The target is the archaeal divalent-cation tolerance protein CutA.

Target sequence: MVGGIWIVQTTLPGDWLEPYVGEWSSSLVQAGLAACVQRNRVTSVFLWDGAMESSEEWRVQIKTSGTKKDELVEAILNEHPYETPQIASWEAETTTDYAGWVEG

Starting minibinder sequence: RQSDAEVVRAFRADKPVILAFVRENDPELARRYVEAEARGASDREMAELIRQIARLKIEVERRNRKRR

In silico complex, binder last:
């Protein structure tokens, strides 16, 4: 076993300009809650009020440590534009050096 | 990483709509942006103002949360 980190993922509204997503992401890094935040465009398909919806979103993927994960999730909830945002997280194996970098 | 020039260029694409939003929510910030643009401020200075506009947008969206 080489080491472990946590990946936390959420989405932001697709109509946000990229600098807004960037500033949202930077605040998590500046707060010491995330080592790295990556973003990309996705198309999401889902049922909403009985109708099939398709919308553009920003997928945001965050690398953090086990010791920071819970505080990170709380910060995401506090800063999120949705009342019930999509949040998923999982533990991932990685190299010892990268896990150390994520830990700080 | 997005450069200051890229940030400024992305903002310009929707500037009238974005400035209308800023004027409504923080007129002083809107005035500072317009004044800096009029005097030809550097991309670095303009990008910093745009980041402040981004923080305003994030805060307003947080206050007016949608169900989804």
């Amino acid at each position: 076993m080489v080491g472990g980190i946590w990946i936390v993922q959420t989405t932001l509204p697709g109509d946000w300009l990229e600098p807004y997503v960037g500033e949202w992401s930077s605040s998590l890094v500046q707060a010491g809650l995330a080592a790295c935040v990556q973003r990309n465009r996705v198309t999401s398909v889902f049922l909403w009020d009985g109708a099939m919806e398709s919308s553009e979103e920003w997928r945001v993927q965050i690398k953090t440590s086990g010791t920071k994960k819970d505080e990170l999730v709380e910060a995401i909830l506090n800063e999120h534009p949705y009342e019930t945002p999509q949040i998923a997280s999982w533990e991932a194996e990685t190299t010892t050096d990268y896990a150390g970098w994520v830990e700080g | 990483r997005q450069s200051d020039a890229e940030v400024v260029r992305a903002f310009r694409a929707d500037k009238p709509v974005i400035l209308a939003f800023v004027r409504e929510n923080d007129p002083e910030l809107a005035r500072r942006y317009v004044e800096a643009e009029a005097r030809g401020a550097s991309d670095r200075e303009m990008a910093e103002l745009i980041r402040q506009i981004a923080r305003l947008k994030i805060e307003v969206e947080r206050r007016n949360r949608k169900r989804r």

All structures and outcomes here come from computation, not from experiment.

## Mutant 1: R55N and R62Q

In binder helix 4, Arg55 rests against target Glu23, and Arg62 against target Glu79. Is any binding penalty predicted from R55N with R62Q?

Yes, a large one, so the starting design remains the reference, meaning the best design so far. The mutant cannot be placed confidently on the target. Removing two positive charges beside glutamates may be responsible, but the two effects cannot be separated.

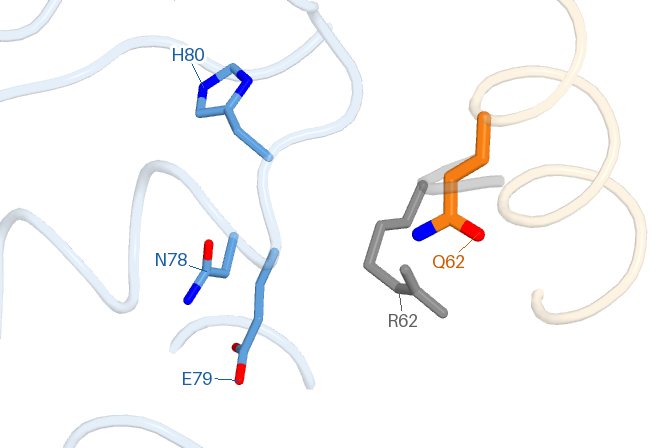
R62Q near target Asn78, Glu79 and His80, with the old side chain gray, the new one orange and target residues blue. Here and below, any dashes link polar atoms that lie close in one sampled model; only those that persist from model to model count as bonds in the text.

## Mutant 2: R65N and K66D

In the binder's tail, Arg65 hydrogen-bonds to the backbone of target Leu77, Asn78 and His80, while Lys66 pairs backbone to backbone with target Pro81 and Glu83. Should R65N with K66D be considered a downgrade?

Yes, a severe predicted downgrade, with no reliable binding mode. Asparagine probably lacks arginine's reach, and aspartate brings negative charge to an acidic surface; either could matter.

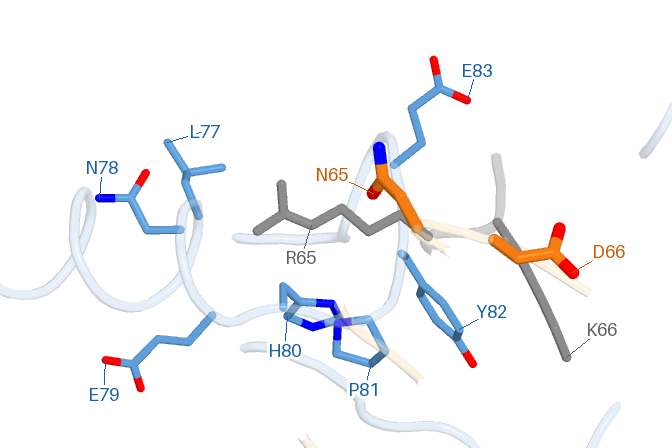
R65N and K66D beside the target stretch from Leu77 to Glu83.

## Mutant 3: I58Y and K66I

Ile58, in binder helix 4, nestles among target Trp16, Glu23 and Trp24, and binder Lys66 bonds to the target's backbone. Gain, loss or no change from I58Y with K66I?

A large predicted loss, and the binder's position becomes uncertain. Tyrosine may be too bulky for the site, or beta-branched isoleucine may suit the tail poorly.

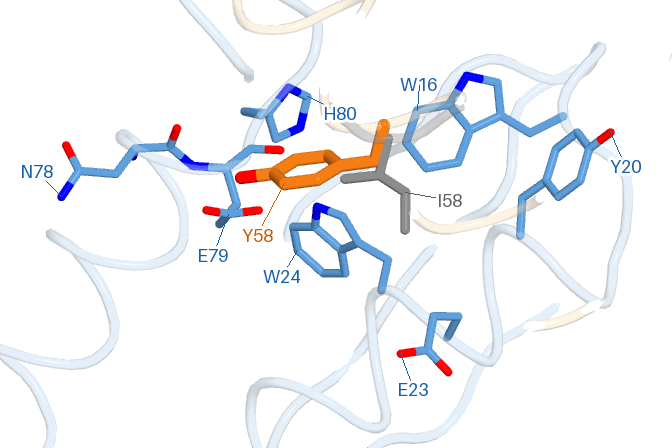
I58Y, laid onto the reference pose, near target Trp16, Tyr20, Glu23 and Trp24.

## Mutant 4: K66R

Binder Lys66 holds target Pro81 and Glu83 through its backbone alone. How does predicted affinity change with K66R?

Predicted affinity rises, and this mutant becomes the reference. Arg66 keeps the backbone bonds, lies against target Pro13 and Tyr82, and forms a salt bridge with target Asp15. Its longer reach and flat guanidinium group probably let it engage the rings and the carboxylate together.

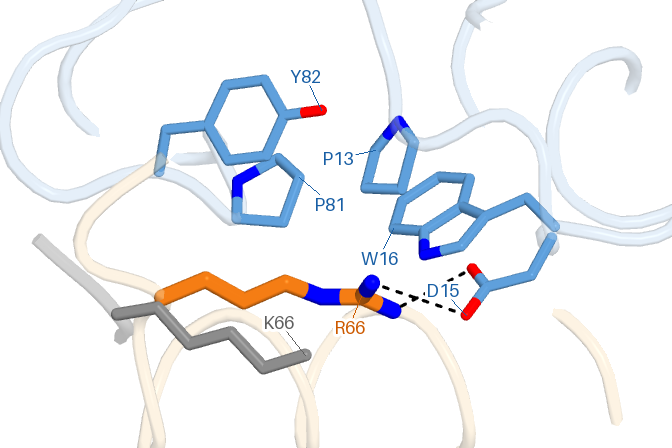
K66R among target Pro13, Asp15, Trp16, Pro81 and Tyr82.

## Mutant 5: I58V and R66V

Binder Ile58 sits against target Trp16, Glu23 and Trp24, while the side chain of binder Arg66 engages target Pro13, Asp15 and Tyr82. What do I58V and R66V do to the strength of the complex?

They greatly weaken the modelled complex, leaving no dependable arrangement. Valine may underfill the site at 58 and cannot form a salt bridge at 66, though each mutation's share is unknown.

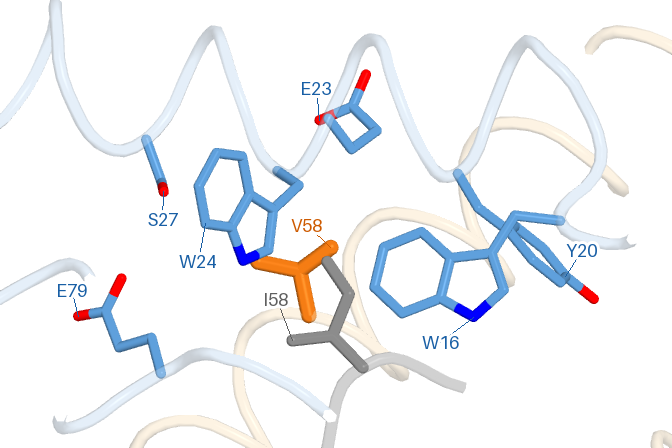
I58V near target Trp16, Tyr20, Glu23 and Trp24.

## Mutant 6: R65S

Besides bonding to the target's backbone, binder Arg65 leans on target Pro81, Tyr82 and Glu83. Should the R65S mutant bind worse than the reference?

Yes, it is predicted to bind far worse, and no convincing pose emerges. Arginine appears to anchor the tail at the end of a target helix, where free carbonyl groups typically welcome a positive hydrogen-bond donor. Serine is probably too short to substitute.

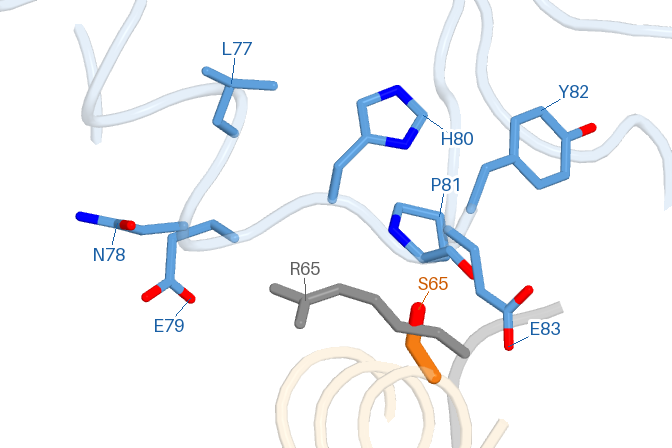
R65S, laid onto the reference pose, beside target Leu77 through Glu83.

## Mutant 7: R51N

Arg51, in binder helix 4, only grazes target Glu23. Any binding penalty from R51N?

None is predicted, and no bonus either, so the reference stands. Asn51 makes equally little contact with Glu23, suggesting that this position contributes little.

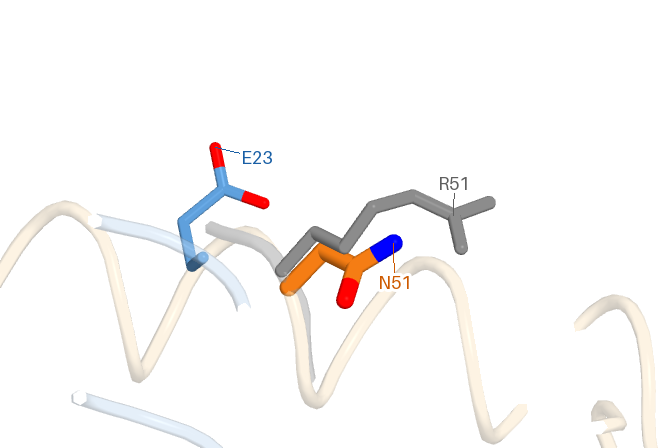
R51N beside target Glu23.

## Mutant 8: R66D

Binder Arg66 pairs with target Asp15, touches target Pro13 and Tyr82, and bonds to the target's backbone. Is the R66D mutant a downgrade from the reference?

Yes, a major predicted downgrade, with no trustworthy placement. Aspartate likely replaces attraction to Asp15 with repulsion, and is too short to reproduce the packing.

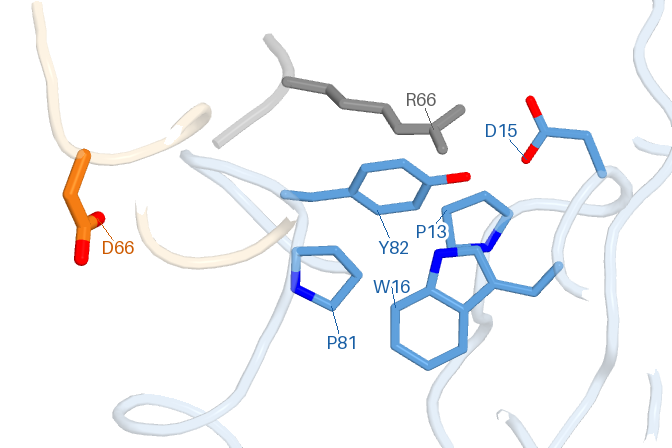
R66D, laid onto the reference pose, near target Pro13, Asp15 and Tyr82.

## Mutant 9: E61M and R67K

Glu61, in binder helix 4, touches and hydrogen-bonds to target Trp16, while Arg67 in the tail lies on target Trp48. Gain, loss or no change from E61M with R67K?

A heavy predicted loss. Met61 contacts target Trp16 and Pro81 but lacks the hydrogen bond, and Lys67 leaves Trp48 and merely brushes target Glu83. Either lost tryptophan interaction could account for the drop.

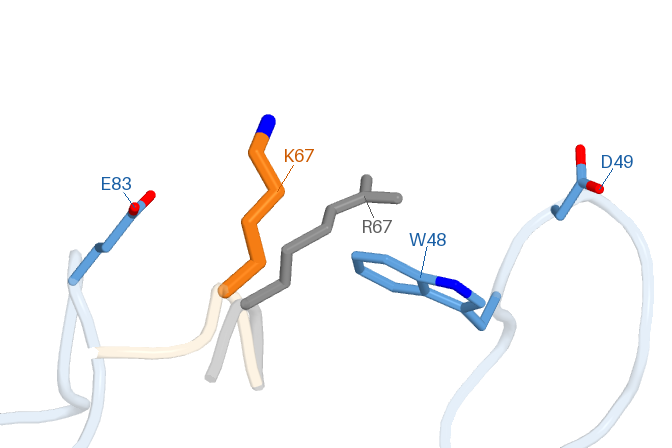
R67K with target Trp48, Asp49 and Glu83.

## Mutant 10: R55E

In the reference, binder Arg55 rests on target Glu23 and forms a salt bridge with it. What happens to predicted affinity with R55E?

Predicted affinity falls. Glu55 still touches Glu23, but two negative charges now sit close together, so repulsion is the likely cause.

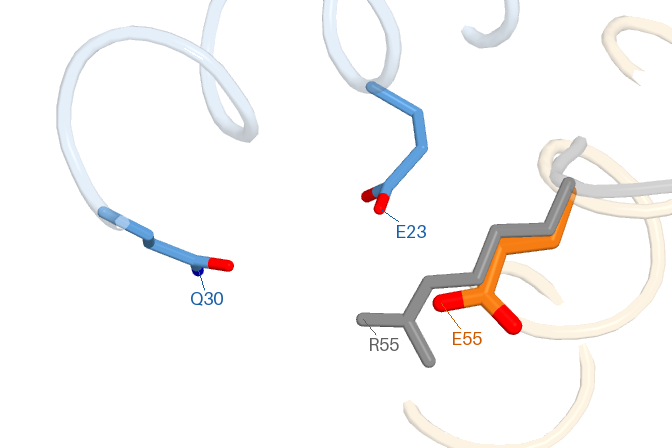
R55E near target Glu23 and Gln30.

## Mutant 11: A54V

Ala54, in binder helix 4, fits against target Tyr20 and Glu23. What does A54V do to the strength of the complex?

It weakens the predicted complex. Val54 keeps both neighbors, but the binder shifts. Its Val17, Lys57 and Ile58 gain contacts with target Leu17, Trp16 and Glu79, respectively, while its Arg55 and Ile58 lose Glu23, salt bridge included. The larger side chain seems to act as a wedge.

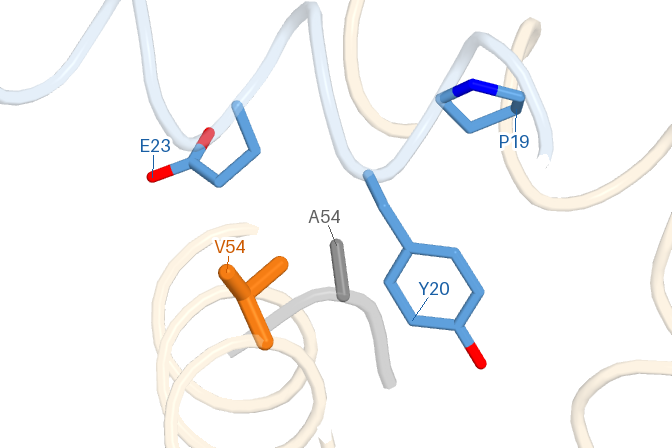
A54V against target Pro19, Tyr20 and Glu23.

## Mutant 12: E61D

Binder Glu61 both lies against target Trp16 and hydrogen-bonds to it. Would the E61D mutant be expected to bind worse than the reference?

No, it is expected to bind better, and it becomes the reference. Asp61 gives up the packing but keeps the hydrogen bond, and binder Arg55 gains a salt bridge with target Glu79. The shorter acid may hold the indole NH while letting the helix settle more favorably.

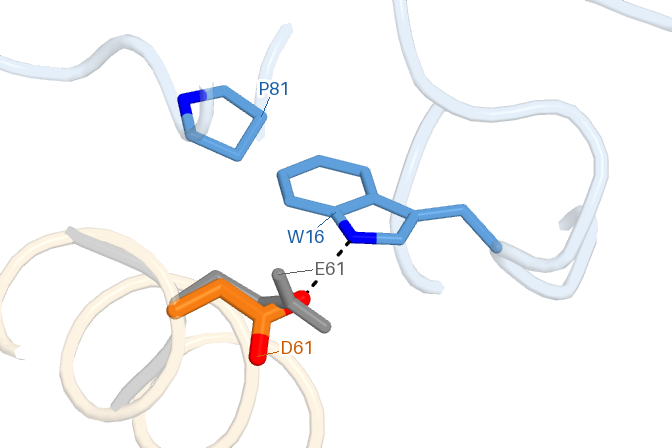
E61D beside target Trp16 and Pro81.

## Mutant 13: R66N

Binder Arg66 still engages target Pro13, Asp15 and Tyr82, with backbone bonds to target Pro81 and Glu83. Does R66N carry a binding penalty?

Yes, a steep predicted penalty. Asn66 loses these interactions and only skims Glu83, and binder Arg67 and Arg68 both come off target Trp48. The side chain at 66 thus appears to help seat the rest of the tail.

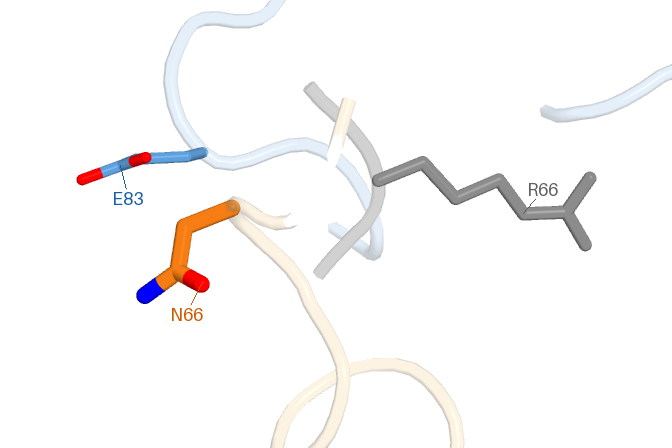
R66N near target Glu83, with the old binder laid onto the new pose.

## Mutant 14: K57Y

Lys57, in binder helix 4, lies along target Tyr20. Should K57Y count as a downgrade?

Yes, a predicted downgrade. Tyr57 touches target Trp16 as well as Tyr20, and binder Asp61 and Arg68 pick up target Pro81 and Tyr82, respectively. However, binder Arg65 loses those same two residues, and binder Arg55 loses its bridge to target Glu79. A rigid, neutral ring may fit this acidic target less well than a flexible cation.

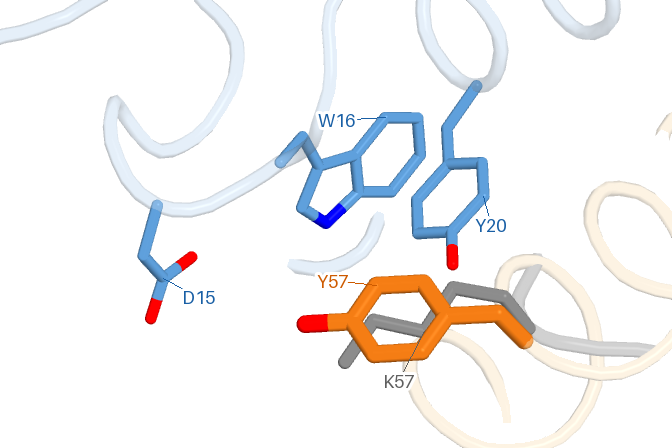
K57Y near target Asp15, Trp16 and Tyr20.

## Mutant 15: K57R

The reference retains Lys57 against target Tyr20. Gain, loss or no change from K57R?

Essentially no predicted change, so lysine stays. Arg57 reaches target Trp16 as well as Tyr20, while binder Arg55 loses its bridge to target Glu79. The charge is conserved, and these contact changes may cancel out.

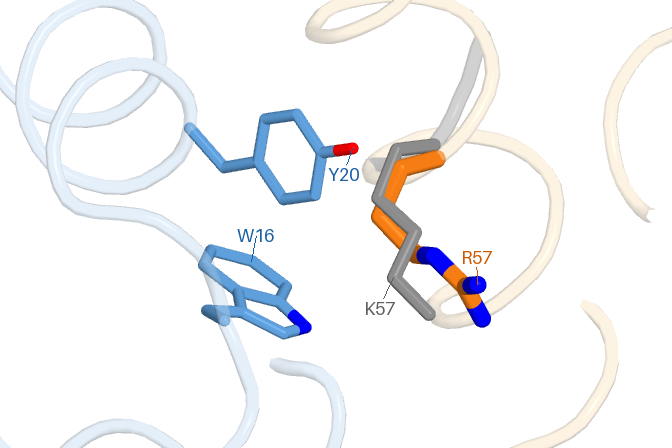
K57R beside target Trp16 and Tyr20.

## Mutant 16: R51H

Binder Arg51 has only glancing contact with target Glu23. How does predicted affinity respond to R51H?

Predicted affinity holds steady, and the mutation is not kept. His51 forms a hydrogen bond to Glu23, but such a bond at the edge of an interface may do little more than replace one with water.

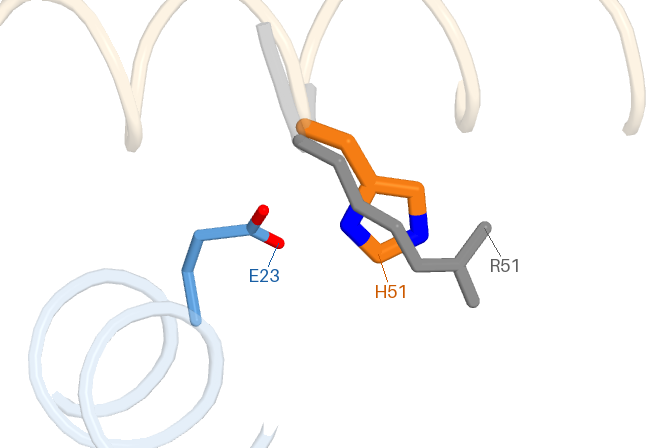
R51H beside target Glu23.

## Mutant 17: I18G and R62A

Ile18, in binder helix 2, touches target Leu17, and Arg62, in helix 4, touches target Glu79. What do I18G and R62A do to the strength of the complex?

They greatly strengthen the modelled complex, making this the new reference. Gly18 scarcely reaches target Leu17 and Tyr20, but binder Phe11 now packs against both, and binder Ile50 meets target Pro19. Ala62 still touches Glu79, while binder Arg55 loses its packing against target Glu23. Trimming bulk may let other hydrophobic residues move in, though neither mutation can be credited alone.

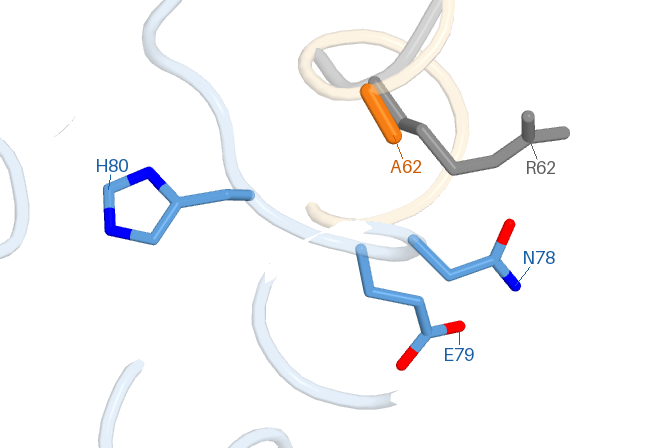
R62A near target Asn78, Glu79 and His80.

## Mutant 18: K57L

Binder Lys57 now lies against both Trp16 and Tyr20 of the target. Should the K57L mutant bind worse than the reference?

Yes, it is predicted to bind worse. Leu57 touches the same two rings, so the contacts do not explain the result. Since tyrosine also falls short and arginine does not, a long, positive side chain seems to matter.

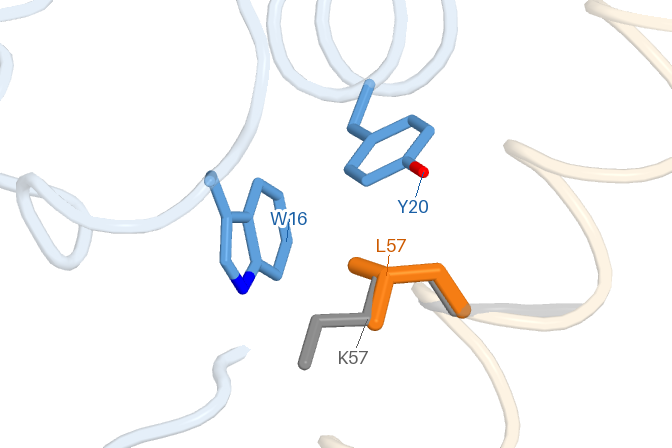
K57L beside target Trp16 and Tyr20.

## What the predictions favor

The best design is mutant 17, which carries I18G, E61D, R62A and K66R and is predicted to bind far better than the starting design.

Its sequence: RQSDAEVVRAFRADKPVGLAFVRENDPELARRYVEAEARGASDREMAELIRQIARLKIEVDARNRRRR

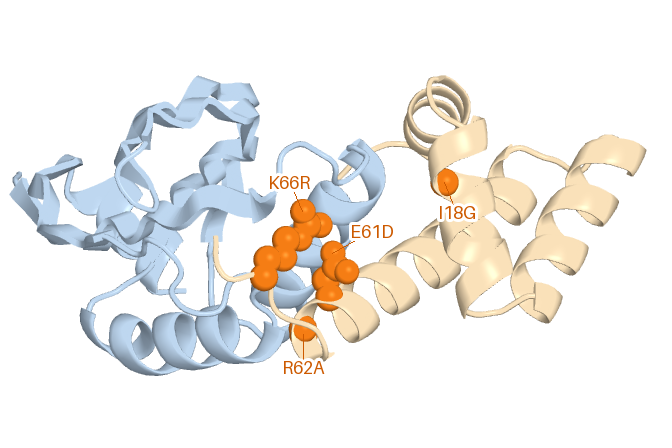
The final complex, with the target pale blue, the binder pale orange and the side chains that differ from the start as orange spheres.

The predictions favor an arginine-rich binder tail. Arg65 grips the target's backbone, and Arg66 combines backbone pairing, ring packing and a salt bridge to target Asp15. Short polar replacements at either position are very costly. Binder Arg67 and Arg68 cover target Trp48, with Arg68 also reaching target Phe46 and Glu57, though neither arginine is tested alone.

Along binder helix 4, the favored pattern is a small Ala54, positive charges at 55 and 57, Ile58 against target Trp16 and Trp24, and a short Asp61 to hydrogen-bond with Trp16. The case for Ile58 rests on its contacts and on double mutants, while position 51 tolerates both replacements tried. Small residues at 18 and 62 are favored as a pair, with binder Phe11 covering target Leu17 and Tyr20.

The predictions argue against acids at 55 or 66, extra bulk at 54, and neutral hydrophobic residues at 57, even when these keep or add contacts.